# Shaping a minibinder against Kunitz trypsin inhibitor

The target is Kunitz trypsin inhibitor: MKPIPLSLCFLFFAFISTKLPTAFSPNDVEQVLDVNGDSIFPGGRYYIRPAIRGPPGGGVRLGKTGDSDCPVTALQEYSEVKNGIPVRFRIAAEVSTGIIFTGTELDIEFTVKPHCVESPKWIVFVDNEIGKACVGIGGAKDHPGKQTFSGTFNIQKNSAGFGYKLVFCIKGSPTCLDIGRYDNGEGGKRLNLTEHEAFDLVFVPVGVADSAGIRSVV

The starting binder is: QNFTAEQIDKLEKRLFMAFLEIIAERNKRNKGKGDDDDDDDEELFKILMAILSELDAMKERLQ

Predicted starting complex, target first:
């Protein structure tokens, strides 16, 4: 059972027939900034939130999807008043300047995890029912019957929006894909690999802003 | 007409997205088929990676 010949024929015709519109040039390599204009640091805690307040919703959390008993799927909150779960960024390279730039290879992990999963580290898995590659946590055993990919993330400026976007690069491939949103009616929006609109987002620091002065009420 | 690095990059992304759809559809229809289906998916992935590698080499020559 080999769909390969059809896929190759499609790809060949797509390659020959394509005249792609000129995209705007990628931005220069820059330090990634939080909403206060401060540099993002490895190991710091940040909520991931939409760049535009209101209808785009809230932050990113974990939830249960499909038949899973464990909340191992990343979901964006529908409500703008919910911050989600903060993440940490870790620089994947052995040699690190300690500064996160656009394009820096990163691992991403939630700052908390369910007891039922061993790792809060972000991965990508294929959800067979919706036909999309989605962000989750853990490993292959946490997404049974689904293809999983390991890889690295990076942060880019989102030229189509006002903030940043997350990009996932598949291990063993130079191919990278933007992370967008997909609403499957699951109490939050999936974070999915997409060729289309990326999730336009900002990073909201946790603890540092609360510790910085009277603007913190906690 | 000359192909640009950006055009090749979009083709790479389109190829990977097509691969994901094929895997998802097969796994949805053929749940529990065992190792033979897993071997086919691994073979398809290896072929995809070879194609992406060739496209990336072309992209590098254009940059």

All structures and binding effects here are computed rather than measured, so they may be mistaken.

## The first helix and the Phe149 patch

How would swapping binder Gln7 to Leu, Lys10 to Leu and Ala24 to Asn change engagement? Gln7 touches target Leu20, Ala24 meets target Asn128, and Lys10 has no steady partner. Predicted engagement weakens sharply. No reliable pose emerges, leaving the cause unclear.

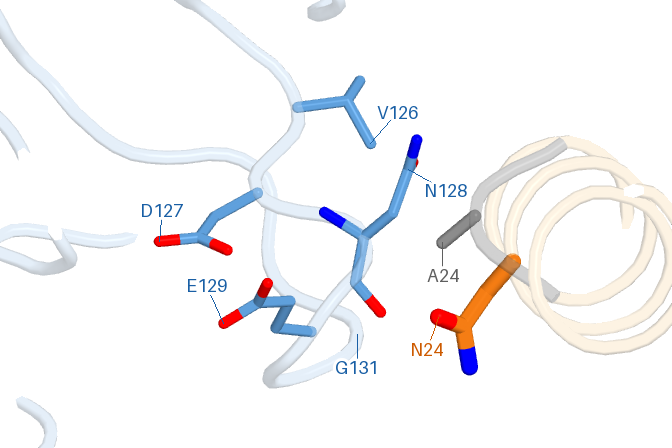
Ala24 to Asn near target Asn128, with the old side chain gray, the new one orange and target residues blue. Only one of the repeated predictions is pictured each time, with dashes for its possible hydrogen bonds; the discussion ignores those that don't recur across predictions.

What do Gln1 to Arg, Phe19 to His, Phe45 to Tyr and Leu55 to Trp do to the complex? Both phenylalanines rest on target Phe149, Leu55 grazes target Phe15, and Gln1 is free. They weaken it in the model, and the pose becomes uncertain. More polar rings may suit Phe149 poorly.

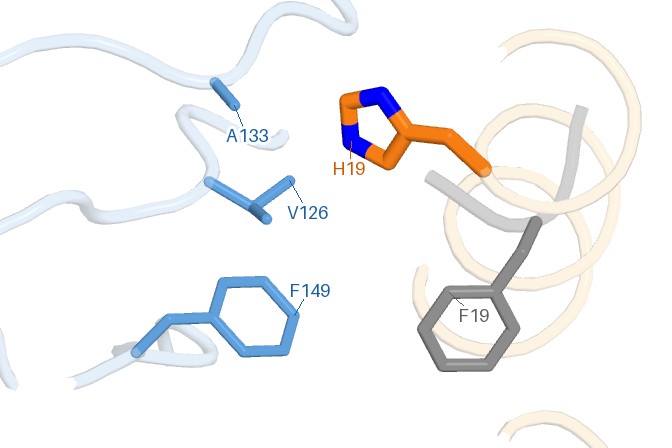
Phe19 to His, overlaid on the baseline pose near target Phe149.

## Around target Thr175 and Leu177

Is the binder improved by Lys13 to Arg, Phe16 to Leu and Ile23 to Val? Lys13 touches target Leu177, Phe16 spans target Phe149, Ile170 and Leu177, and Ile23 brushes target Asn128 and Gln147. It appears so: predicted binding improves greatly, and this mutant becomes the baseline.

The binder shifts. Arg13 keeps the Leu177 contact, Leu16 meets target Thr175 and Leu177, and Val23 settles against target Val126 and Gln147. Binder Phe45 moves from Phe149 to Ile170. Smaller hydrophobic side chains may let the helix seat better, though no swap can take sole credit.

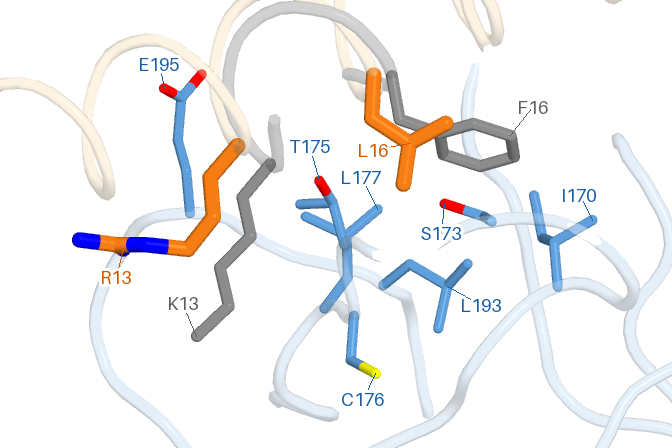
Phe16 to Leu and Lys13 to Arg beside target Thr175 and Leu177.

Do Glu12 to Met, Leu16 to Val, Met49 to Gln and Gln63 to Glu hold the target more firmly? Glu12 and Leu16 share target Thr175, Met49 touches target Ser173, and Gln63 is free. No, the predicted hold is less firm. Gln49 gains a hydrogen bond to the Ser173 backbone and Met12 adds target Pro174, but Val16 loses Thr175, perhaps because it is too short.

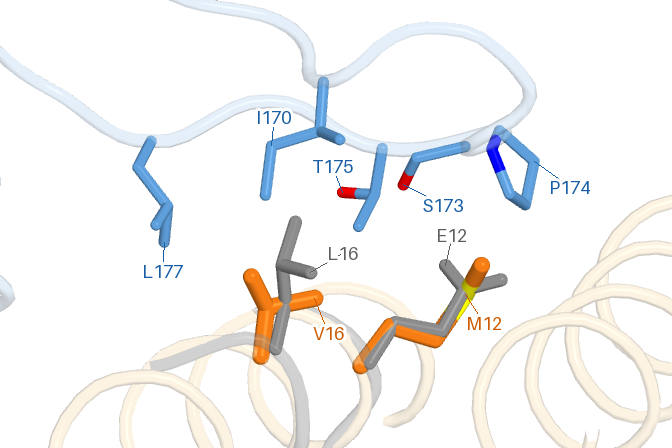
Leu16 to Val and Glu12 to Met near target Pro174 and Thr175, with the old binder overlaid on the new pose.

What verdict do Arg13 to Tyr, Leu16 to His and Asn27 to Thr earn? The first two positions lean on target Leu177, and Asn27 on target Asn128. Unfavorable: computed binding drops steeply, with no dependable pose. Histidine may be too polar beside Leu177.

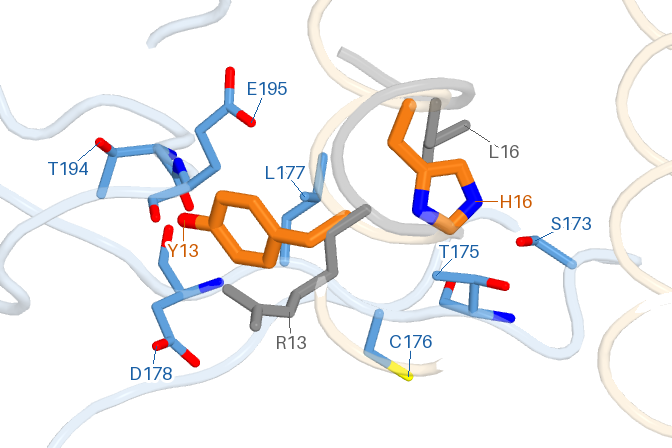
Arg13 to Tyr and Leu16 to His, overlaid on the baseline pose near target Leu177.

Is binding increased, decreased or unchanged by Leu16 to Tyr, Val23 to Ile, Asn27 to Gly and Met49 to Ala? Their target partners include Leu177, Val126, Asn128 and Ser173, respectively. Predicted binding is greatly decreased. Tyr16 adds target Ile170 and Cys176, but the binder shifts, Gly27 and Ala49 hardly reach the target, and binder Leu52 leaves target Pro174. A bulky ring may gain local contacts at the expense of overall fit.

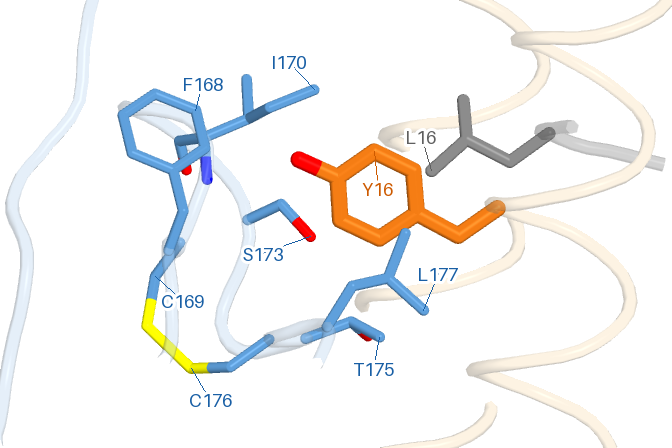
Leu16 to Tyr among target Ile170, Thr175, Cys176 and Leu177.

## The middle of the first helix and its neighbors

How would Glu12 to Val, Met17 to Leu and Asn27 to Phe change engagement? Glu12 touches target Thr175, Asn27 meets target Asn128, and Met17 stretches across target Leu177, Leu193, Thr194 and Glu195. Modelled engagement is far weaker, and placement is uncertain. Branched leucine may not reproduce methionine's flexible reach.

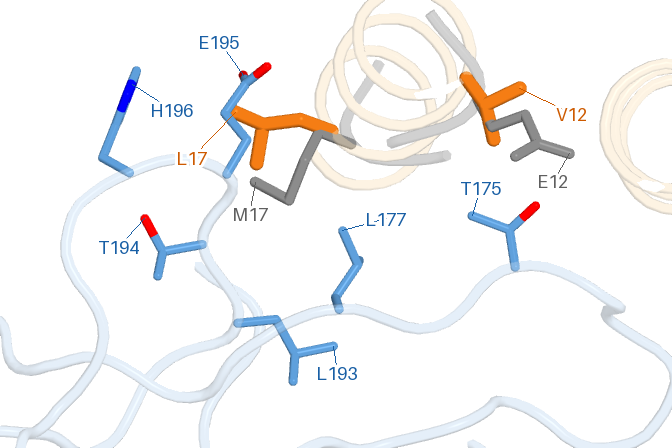
Met17 to Leu and Glu12 to Val, overlaid on the baseline pose near target Thr175 and Leu193.

What do Arg13 to Leu, Leu20 to Ala and Leu52 to Gly do to the complex? These binder residues cover target Leu177, Phe149 and Pro174, respectively. The predicted complex weakens severely and has no clear pose. Shortening all three probably removes packing, and glycine may loosen the second helix.

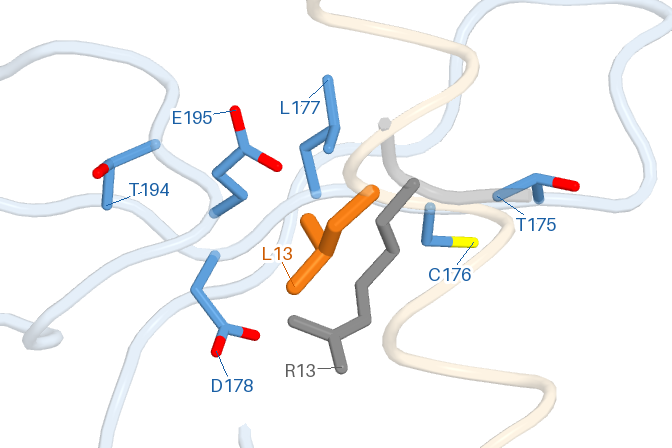
Arg13 to Leu, overlaid on the baseline pose near target Leu177.

Is the binder improved by Leu20 to Ile, Lys28 to Pro and Asp56 to Glu? Leu20 touches target Phe149, Lys28 skims target Asn128, and Asp56 meets target Pro174. It appears not: predicted binding is about the same, so the baseline stays. Ile20 and Glu56 keep their partners, plausibly because their chemistry is conserved. Asn128 loses binder Asn27 but gains Pro28 and hydrogen bonds to the binder's backbone.

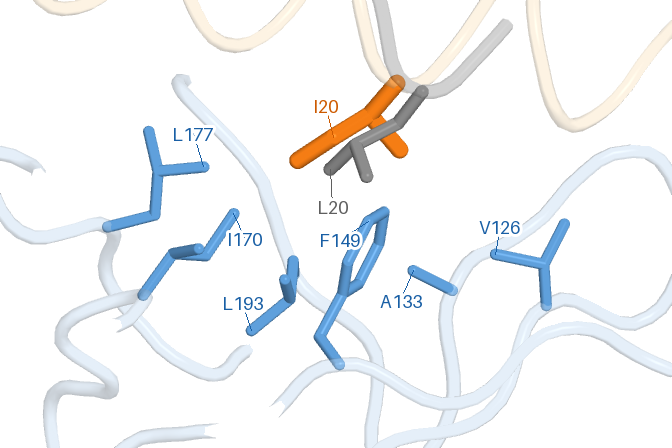
Leu20 to Ile beside target Phe149.

Do Leu16 to Ala, Ala24 to Thr, Leu52 to Tyr and Asp56 to Met give a firmer hold? Leu16 lies against target Thr175 and Leu177, Ala24 against target Gly131, and the other two against target Pro174. No, the computed hold is much looser, without a trustworthy pose. Alanine may leave a gap while the larger replacements crowd their neighbors.

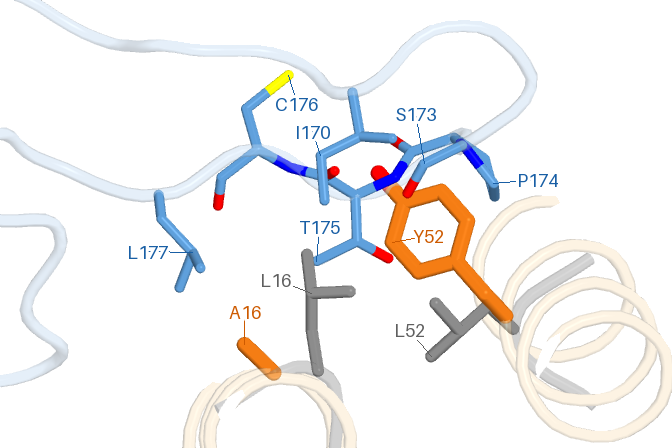
Leu16 to Ala and Leu52 to Tyr, overlaid on the baseline pose near target Pro174 and Leu177.

## The edge at target Asn128 and Gln147

What is the verdict on Asn27 to Thr, Asp38 to Phe, Met49 to Val and Ser53 to Lys? Asn27 touches target Asn128, Asp38 has no steady partner, Met49 meets target Ser173, and Ser53 grazes target Pro174. Favorable: predicted binding goes up, and all four swaps enter the baseline.

In the shifted pose, Thr27 hydrogen-bonds to Asn128 through both backbone and side chain, Phe38 rests on target Gln147, and Val49 meets target Gly172. Lys53 still only grazes Pro174. The new bonds and aromatic packing plausibly help, although Thr27 did not rescue the earlier mutant that carried it.

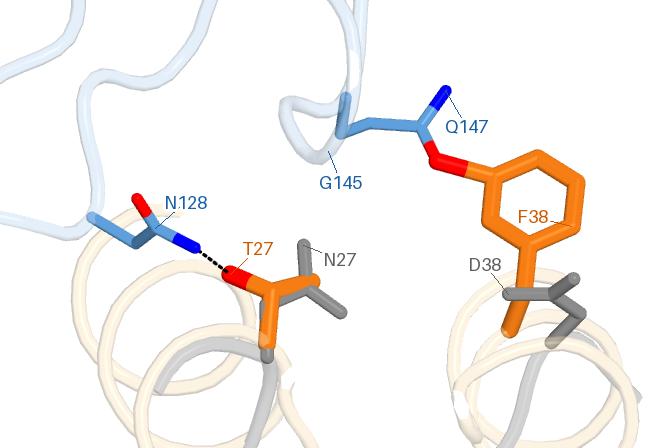
Asn27 to Thr and Asp38 to Phe beside target Asn128 and Gln147.

Does binding rise, fall or hold with Leu16 to Phe, Ile22 to Leu, Thr27 to Asn and Phe38 to Asp? Leu16 touches target Thr175 and Leu177, Ile22 is free, and Thr27 and Phe38 engage target Asn128 and Gln147. It falls a long way in the prediction. Phe16 trades Thr175 for target Ile170, Asn27 lacks the hydrogen bonds, and Asp38 loses Gln147. Three swaps restore starting residues, suggesting that at least one of those positions contributed to the gains.

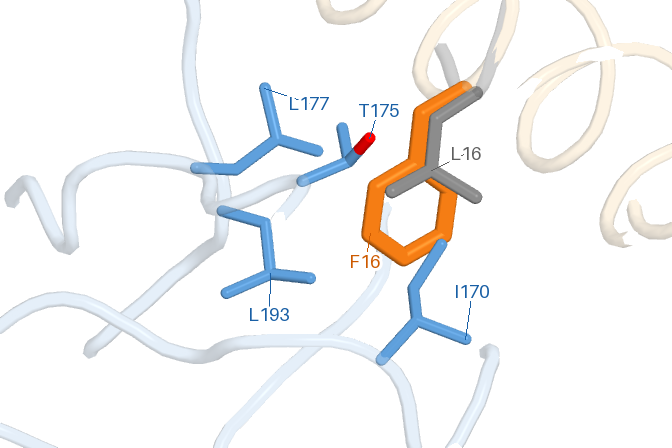
Leu16 to Phe near target Ile170 and Leu177, with the old binder overlaid on the new pose.

## Across the target from Phe149 to Glu195

How would Met17 to Arg, Leu20 to Ala and Val23 to Ile change engagement? Met17 reaches from target Leu177 to Glu195, Leu20 covers target Phe149, and Val23 meets target Val126 and Gln147. Predicted engagement weakens greatly, leaving the pose unresolved. A charge beside the target's leucines and less cover for Phe149 could both hurt.

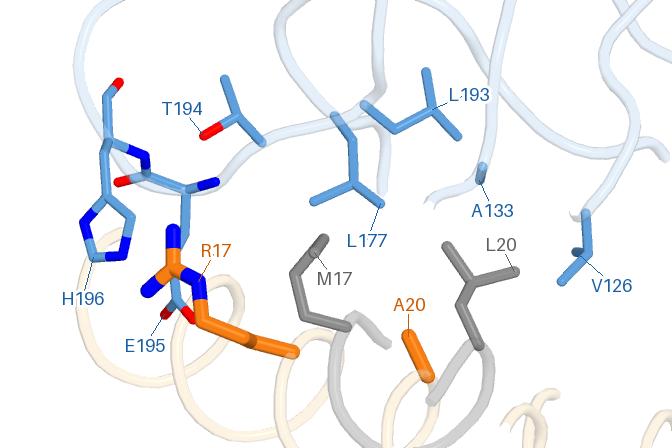
Met17 to Arg and Leu20 to Ala, overlaid on the baseline pose near target Leu177 and Leu193.

What do Arg13 to Met, Leu20 to Tyr, Phe38 to Tyr and Leu52 to Ile do to the complex? Their target partners include Leu177, Phe149, Gln147 and Pro174, respectively. The modelled complex is much weaker. Tyrosine may be too large at position 20, but there is no reliable pose to confirm that.

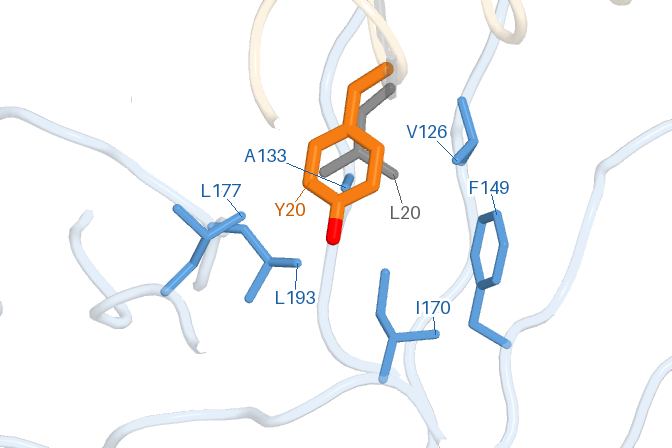
Leu20 to Tyr, overlaid on the baseline pose near target Phe149.

Is the binder improved by Arg14 to Lys, Leu16 to Asn and Phe38 to Leu? Arg14 forms a salt bridge with target Glu195, Leu16 touches target Thr175 and Leu177, and Phe38 meets target Gln147. It appears not: predicted binding is far worse and placement is doubtful. Lysine keeps the charge, so polar Asn16 is perhaps the likelier problem.

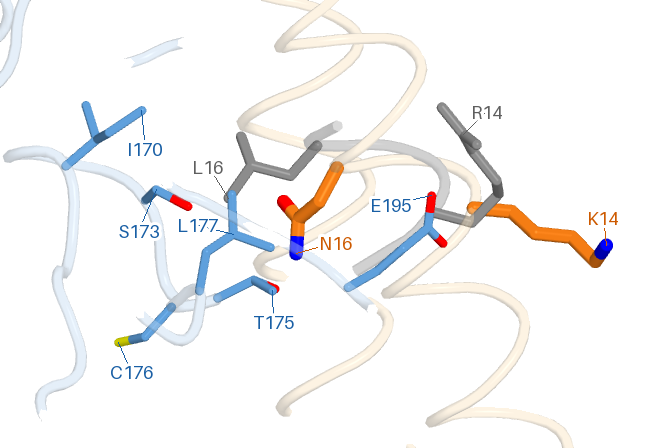
Leu16 to Asn and Arg14 to Lys, overlaid on the baseline pose near target Leu177 and Glu195.

Is the target held more firmly after Leu16 to Glu, Leu20 to Ala, Val23 to Leu and Lys28 to Arg? Their target partners include Leu177, Phe149, Val126 and Asn128, in that order. No, the expected hold is far weaker, with no settled pose. Adding charge and removing bulk probably erodes the helix's hydrophobic face.

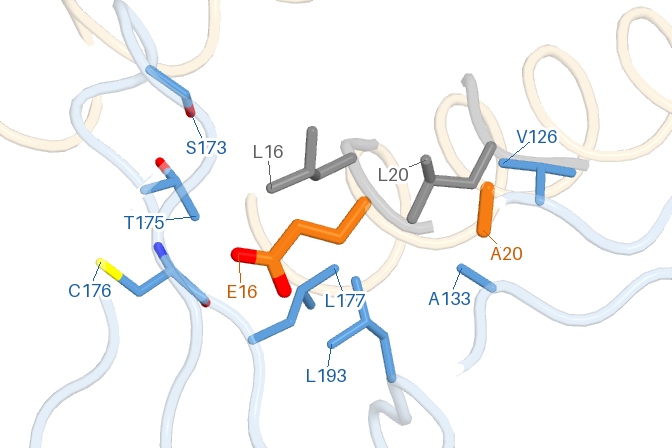
Leu20 to Ala and Leu16 to Glu, overlaid on the baseline pose near target Val126 and Leu177.

What verdict fits Arg13 to Gln, Leu16 to Lys and Thr27 to Val? Arg13 and Leu16 share target Leu177, while Thr27 bonds to target Asn128. Unfavorable: computed binding drops sharply, and no convincing pose remains. Lysine's charge may suit Leu177 poorly, and valine lacks threonine's hydrogen-bonding hydroxyl.

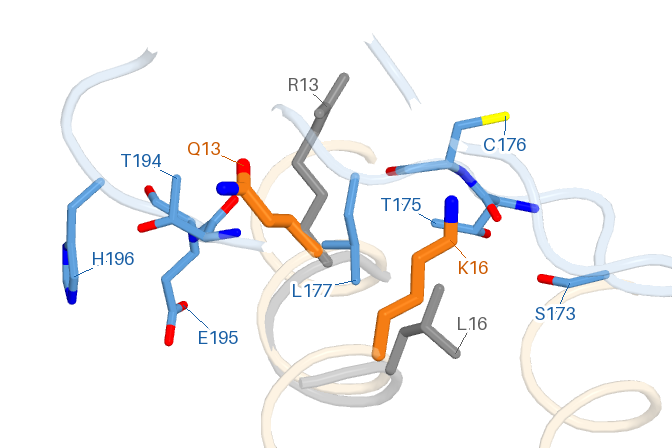
Leu16 to Lys and Arg13 to Gln, overlaid on the baseline pose near target Thr175 and Leu177.

## The whole interface

The best design carries Arg13, Leu16, Val23, Thr27, Phe38, Val49 and Lys53, and is predicted to bind far better than the start, with a confidently modelled interface.

Its sequence is: QNFTAEQIDKLERRLLMAFLEIVAERTKRNKGKGDDDFDDDEELFKILVAILKELDAMKERLQ

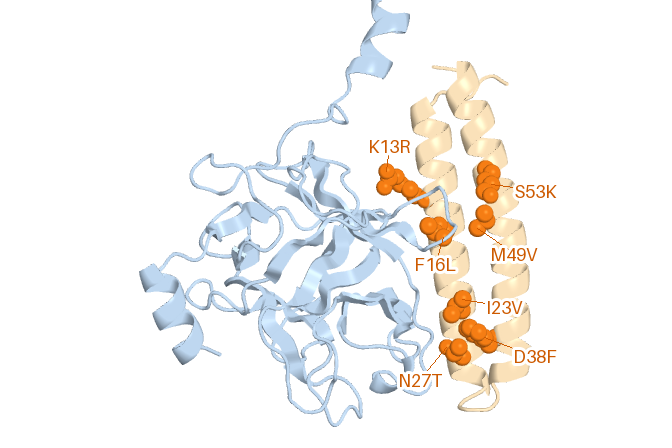
The final complex, with the target pale blue, the binder pale orange and side chains changed from the start as orange spheres.

The predictions favor a hydrophobic stripe on the binder's first helix: Leu16 against target Thr175 and Leu177, flexible Met17 reaching target Leu193, Phe19 and a leucine-sized residue 20 on target Phe149, and compact Val23 on target Val126. Around it, they favor Arg13 lying on target Leu177, Arg14 pairing with target Glu195, and Thr27 hydrogen-bonding to target Asn128. The second helix adds Phe38 on target Gln147, with Phe45, Val49 and Leu52 along the target stretch from Ile170 to Thr175.

The swaps came in groups, so rules for single positions are inferences. Still, every mutant that replaces Leu16 fares worse in the predictions, whether the newcomer is smaller, aromatic, polar or charged. They also argue against alanine or tyrosine at binder position 20, replacing Met17, and giving up the hydroxyl of Thr27.